The target is a bacterial spermatogenesis-associated protein 20-like TRX domain-containing protein.

Target sequence: MHSFFTNFKQNQLILLVLFLLFSSSPALSQKVSANVSQTIQWHEWSDETFALAREQNKLVLLDIGAQWCQFCKKMEAVTYTDTKVVKIVNENYIAIKADIEVSGDVQLLYGSFGVPGTIILTPDRDELNKRRGYIAPQQMQWHLLGNLQDAPDAVVSSNNQ

Starting minibinder sequence: MVSERERRILAAVMRSFRKLLPEDAKRELKDPDEFTEEDFEDLLRFLNTDDDAEAERILAKLGVLPEYYEMAKIFLTARGQRYLRQ

Predicted structure:
Amino acid sequence: MHSFFTNFKQNQLILLVLFLLFSSSPALSQKVSANVSQTIQWHEWSDETFALAREQNKLVLLDIGAQWCQFCKKMEAVTYTDTKVVKIVNENYIAIKADIEVSGDVQLLYGSFGVPGTIILTPDRDELNKRRGYIAPQQMQWHLLGNLQDAPDAVVSSNNQ
Amino acid sequence: MVSERERRILAAVMRSFRKLLPEDAKRELKDPDEFTEEDFEDLLRFLNTDDDAEAERILAKLGVLPEYYEMAKIFLTARGQRYLRQ
Repeated sequence: MHSFFTNFKQNQLILLVLFLLFSSSPALSQKVSANVSQTIQWHEWSDETFALAREQNKLVLLDIGAQWCQFCKKMEAVTYTDTKVVKIVNENYIAIKADIEVSGDVQLLYGSFGVPGTIILTPDRDELNKRRGYIAPQQMQWHLLGNLQDAPDAVVSSNNQ
Repeated sequence: MVSERERRILAAVMRSFRKLLPEDAKRELKDPDEFTEEDFEDLLRFLNTDDDAEAERILAKLGVLPEYYEMAKIFLTARGQRYLRQ
């Protein structure tokens, strides 16, 4: 009983101190723009999502699945929780998770492709490539990196100038 | 057989792959700036084949070490499909 209450009070004090230190640090303010989530931020298939991808100059990673799909659950639990995969996705992609039995547009475009399905698109919805089946974390890292250009056209033009 | 556009793309794709390798593996890789006509034809064939044995034979010929065959198949196929088939 005493140990439990002591730990609870100590946790509250630690949280308050960490909050104050975080709020007063100028270096953390400079790092706010690199506020990378430790999990993938999943979006729905929508015009707003593709507009976001265009605004941020990112590709679209479409993960198609279904509630009955065991390998989809494995990819969600293993591949899309890998620290390196999460970093690559959040930095370079807007991620869409779609259920082929719920999302009509995705079912129309990819319903016969198979699940799990991994599709890479441009912000204009142009398909760059697609892969059927389970993709392990290391294979996903290579695949996601392979779909990126070394530099955007603007960066390449700057290097040539 | 391989167009000038395709050669530029294939060389760029290989340079990007090379950047991901550790230094000892970079030394084994054939330099894309020194690719022959045969090297470009082989790399284009690699990107179009579903035959794993043929793919790995081509990668070996280009100086890709066996421990990087899977990486090469995944990365080069994704990068090449972006530029050559679309």

All structures described here, and every gain, loss or lack of change, are computed estimates rather than measurements.

The first variant makes three replacements in the binder's fifth helix: E70Y, F75I and R79L. Glu70 hydrogen-bonds to target Gln139, Phe75 lies against target Leu145 and Gly146, and Arg79 bonds to the nearby target backbone and pairs with target Asp150. The combination is computed to be strongly unfavorable. No reliable complex emerges, so no single replacement can be blamed. The starting design remains the parent, the best design so far.

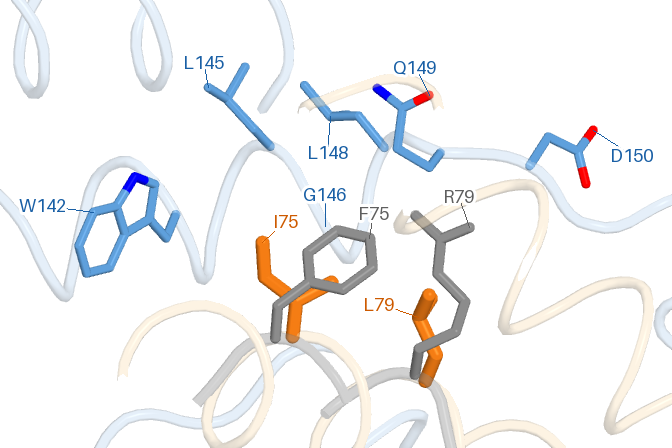
R79L and F75I are shown near target Leu145, Gly146 and Asp150, with old side chains gray, new ones orange and target residues blue. Dashes in these pictures mark polar contacts in a single prediction; only those that persist from model to model count as bonds in the text.

R82V, further along that helix, replaces an arginine that touches target Leu128 and Gln149 and bonds to the backbone of target Asn147. Predicted binding is essentially unchanged. Valine rests against Asn147, suggesting that the arginine's reach is dispensable here. The parent stays.

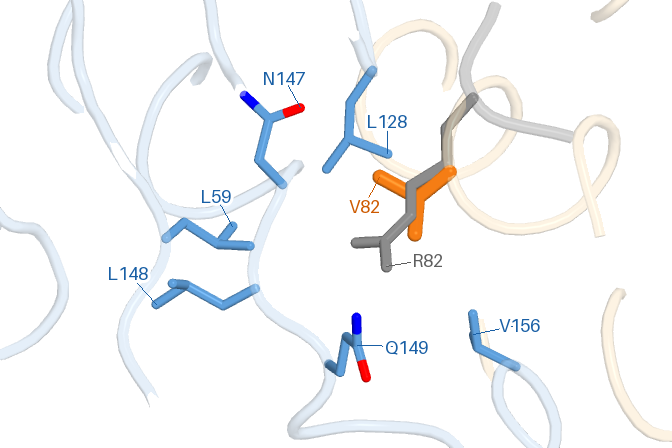
R82V is shown near target Leu128, Asn147 and Gln149.

I74T, R79W and R82L change both of those arginines and an isoleucine seated against target Gln139, Trp142 and His143. By the model, this variant is far less likely to bind. It cannot be placed with confidence; lost nonpolar contact at binder position 74 and added bulk at 79 are both possible causes.

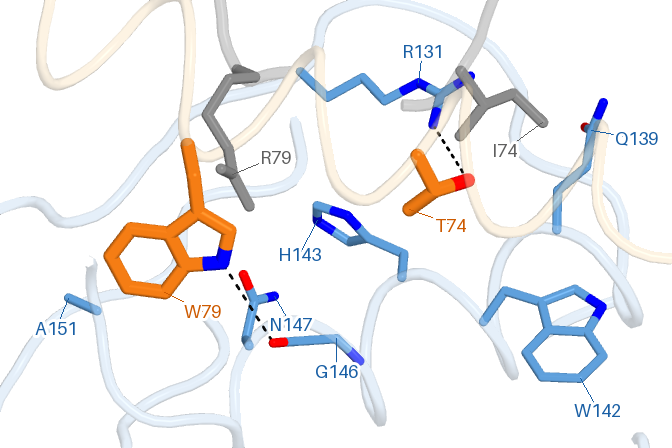
R79W and I74T are shown near target Gln139, Trp142, His143 and Gly146.

Y83F removes the hydroxyl from a fifth-helix ring that leans on target Gln149. The replacement is computed to be favorable and enters the parent. Phenylalanine keeps that contact, while binder Arg82 loses its own with Gln149. The contacts do not explain the gain, though a less polar ring may be easier to bury.

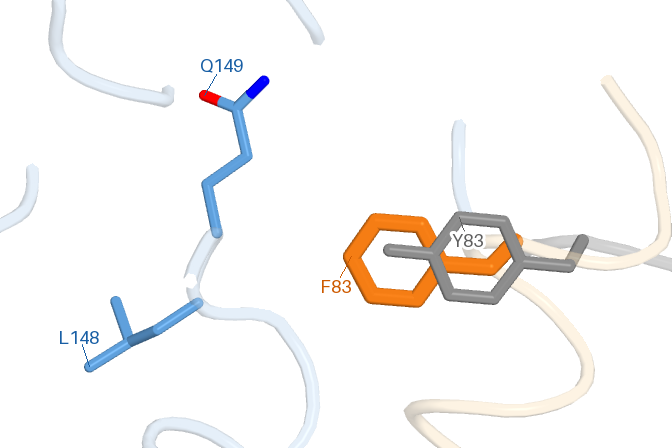
Y83F is shown beside target Leu148 and Gln149.

D33E and Q86R alter loop residues with no lasting target contact, while R79K replaces the arginine that bonds to the target backbone at Gly146 and Leu148 and pairs with Asp150. The model finds this variant more likely to bind, and it becomes the parent. Lys79 keeps similar contacts; binder Phe83 gains target Leu148, and binder Ile9 loses target Val155. Lysine may supply the same charge with an easier fit, but its effect is not isolated.

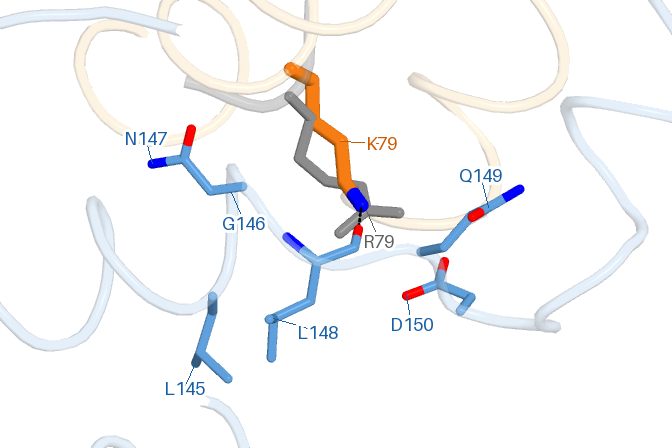
R79K is shown near target Gly146, Leu148 and Asp150.

The next variant combines L20V, K79R and F83M. Leu20, in the first helix, grazes target Leu145, Lys79 pairs with target Asp150, and Phe83 covers target Leu148, Gln149 and Val155. The set is computed to be highly unfavorable and gives no dependable pose. Since earlier parents accommodate Arg79, the shorter Val20 or the lost ring may be responsible.

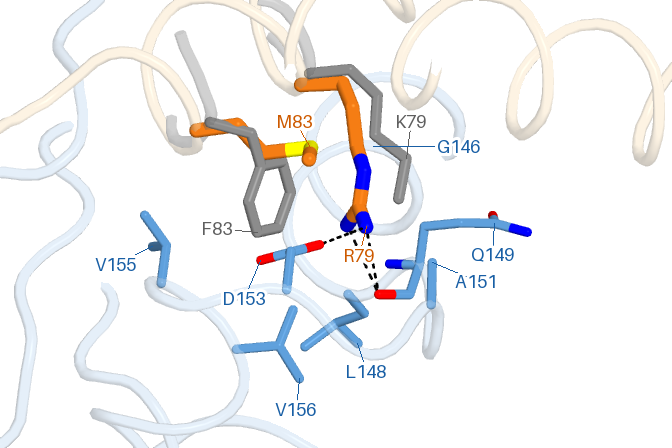
K79R and F83M are shown near target Gly146, Leu148, Gln149 and Val155.

A78S, K79A and Q81E all fall in the fifth helix. Ala78 and Lys79 sit against target Gly146, the lysine also bonding to target Leu148 and Asp150, while Gln81 skims target Leu128 and Asn129. This variant is much more likely to bind, by the model, and all three replacements pass into the parent. The binder shifts: Ser78 hydrogen-bonds to target His143, Ala79 meets target Gly146 and Gln149, and Glu81 touches target Asn129 and forms a salt bridge with target Arg131. Binder Ser16 and Phe75 also reach Gln149. Glycine has no side chain, so small residues opposite it may let the helix settle closely and form the new polar bonds, although the credit cannot be divided.

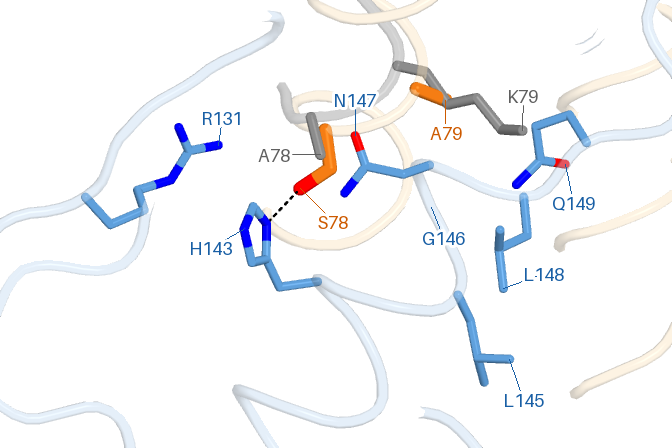
A78S and K79A are shown near target His143, Gly146 and Gln149.

V13R, F75L and E81R replace a first-helix valine that brushes target Gln149, the ring over target Leu145, Gly146 and Gln149, and the glutamate paired with target Arg131. The computed effect is strongly unfavorable, with no trustworthy pose. Repulsion between binder Arg81 and target Arg131 is plausible, as is poorer packing without the ring.

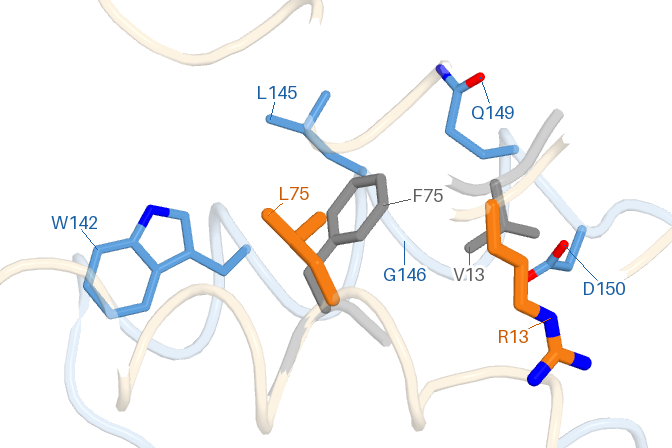
F75L and V13R are shown near target Leu145, Gly146 and Gln149.

F75W alone enlarges the ring that covers target Leu145, Gly146 and Gln149. The model rates binding as far less likely. Tryptophan keeps those neighbors and adds target Trp142, but binder Leu20 loses Leu145, and binder Phe83 trades target Asn147 for Asp150. The larger ring seems to disturb the packing around it.

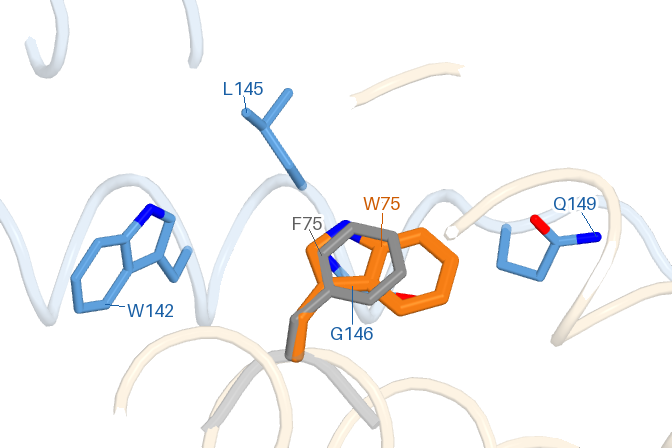
F75W is shown with target Trp142, Leu145, Gly146 and Gln149.

R8I, V13S and R86S change two first-helix residues that lightly touch target Pro152 and Gln149, respectively, and a loop residue without a steady partner. Together they are computed to be neutral, and the parent stays. Ile8 meets target Val155 and Ser13 hydrogen-bonds to Gln149, while binder Ser16 and Phe75 let go of that glutamine. The gains and losses may simply cancel.

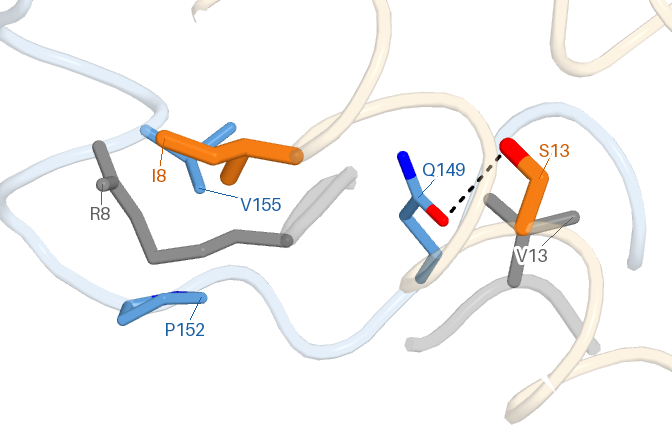
V13S and R8I are shown with target Gln149, Pro152 and Val155.

Another variant joins F75W to F83Y and R86H. Phe75 covers the target's Gly146 patch, Phe83 lies on target Asn147, Gln149 and Ala151, and Arg86 has no lasting contact. Binding is much less likely, by the model. In a shifted pose, Tyr83 bonds to the backbone of Gln149 and Trp75 reaches target Trp142, but binder Leu20 again loses target Leu145. F75W alone could account for the decline.

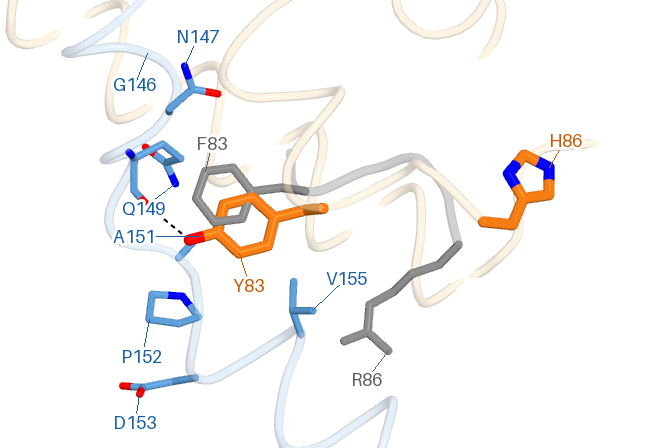
F83Y and R86H are shown with target Asn147, Gln149, Ala151 and Val155.

F75A removes the ring from target Leu145, Gly146 and Gln149 altogether. This is computed to be very unfavorable. Alanine only grazes target Trp142 and Gly146, probably leaving a gap. Taken with the tryptophan result, this suggests a site closely matched to phenylalanine's size.

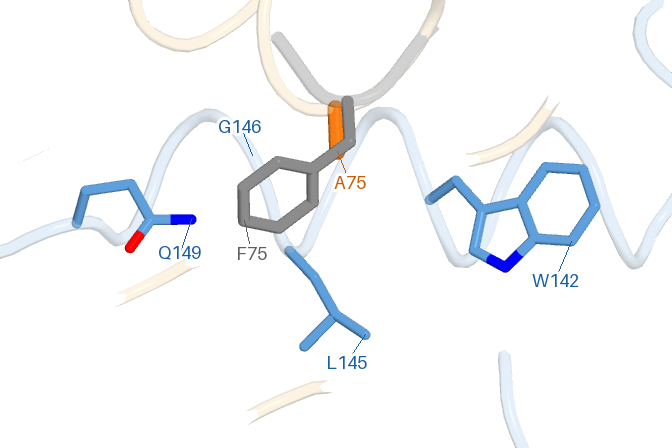
F75A is shown with target Trp142, Leu145, Gly146 and Gln149.

R5Y, E70D and S78N come next. Arg5, in the first helix, has no steady partner; Glu70 bonds to target Gln139 and touches Trp142; Ser78 bonds to target His143 and touches Gly146. The model makes this variant far less likely to bind. Asn78 hydrogen-bonds to target Arg131 and His143, yet the binder moves, Asp70 no longer reaches Gln139, and Glu81 leaves target Asn129. The new bonds apparently cannot offset a shorter acid at 70, more bulk at 78, or both.

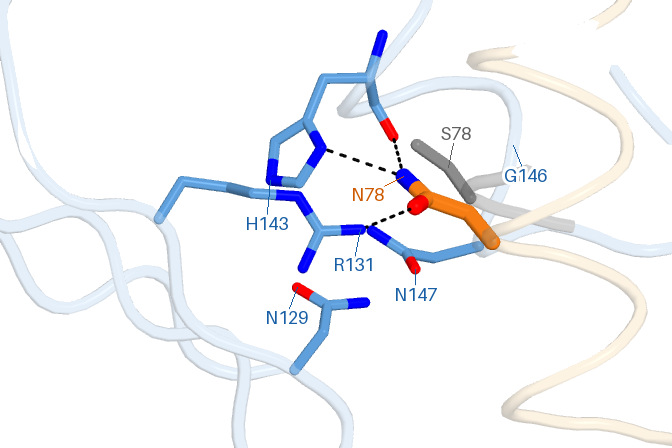
S78N is shown near target Arg131, His143 and Gly146.

R5M, I74L and F83L replace that same arginine, the isoleucine on target Gln139, Trp142 and His143, and the ring on target Asn147, Gln149 and Ala151. The result is computed to be sharply unfavorable. As the pose changes, binder Leu74 misses His143, Leu83 misses Asn147, and Glu70 loses its bond to Gln139, despite new polar contacts elsewhere. Side-chain shape may matter at either leucine.

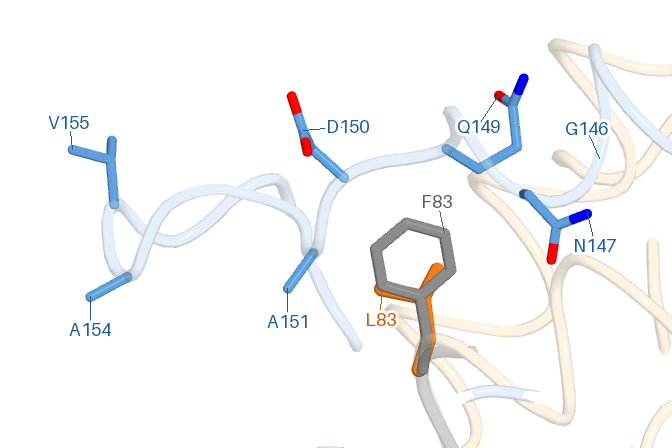
F83L is shown near target Asn147, Gln149, Asp150 and Ala151.

I74N alone puts a polar amide where isoleucine meets target Gln139, Trp142 and His143. By the model, binding becomes far less likely. The pose shifts, and as with leucine, both the His143 contact and binder Glu70's bond to Gln139 disappear. Isoleucine's nonpolar, branched shape probably helps seat this part of the helix.

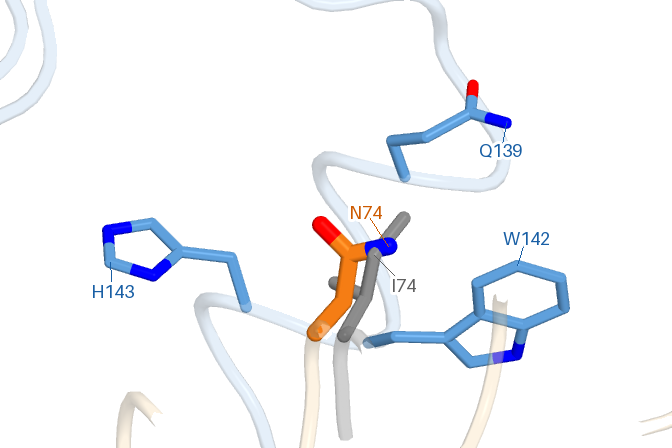
I74N is shown with target Gln139, Trp142 and His143.

The best design overall carries D33E, A78S, R79A, Q81E, Y83F and Q86R. It has a confidently predicted interface and is much more likely to bind than the starting design, by the model.

Final sequence: MVSERERRILAAVMRSFRKLLPEDAKRELKDPEEFTEEDFEDLLRFLNTDDDAEAERILAKLGVLPEYYEMAKIFLTSAGERFLRR

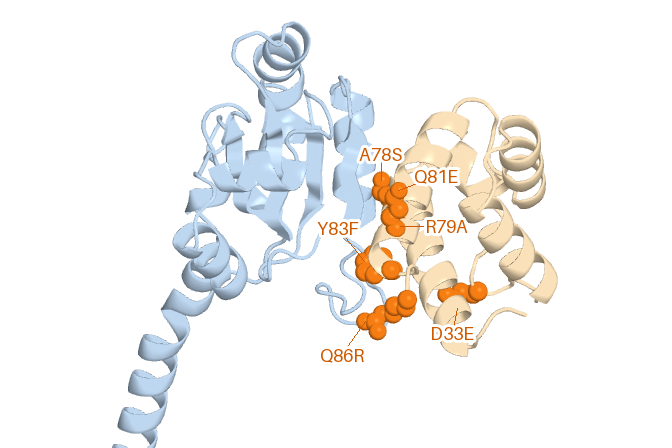
The final complex is shown with the target pale blue, the binder pale orange and side chains that differ from the start as orange spheres.

The predictions favor a binder helix laid closely along target Gln139 to Gln149. The clearest preferences are for binder Ile74 against target Trp142 and His143, and binder Phe75 over target Leu145 and Gly146; phenylalanine is also favored over tyrosine at binder position 83. Small Ser78 and Ala79 facing the target glycine, with acidic Glu81 facing target Arg131, are favored as a group. Binder Glu70 reaching target Gln139 and binder Leu20 touching target Leu145 appear worth keeping, though neither is tested alone. Binder positions 8, 13, 82 and 86 tolerate some change in the settings tried. The predictions argue against enlarging or removing the ring at 75 and against a polar residue at 74, and, less certainly, against bulk at 78 or 79 and positive charge at 81. They do not reward added contacts that come at the expense of the fit around Ile74 and Phe75.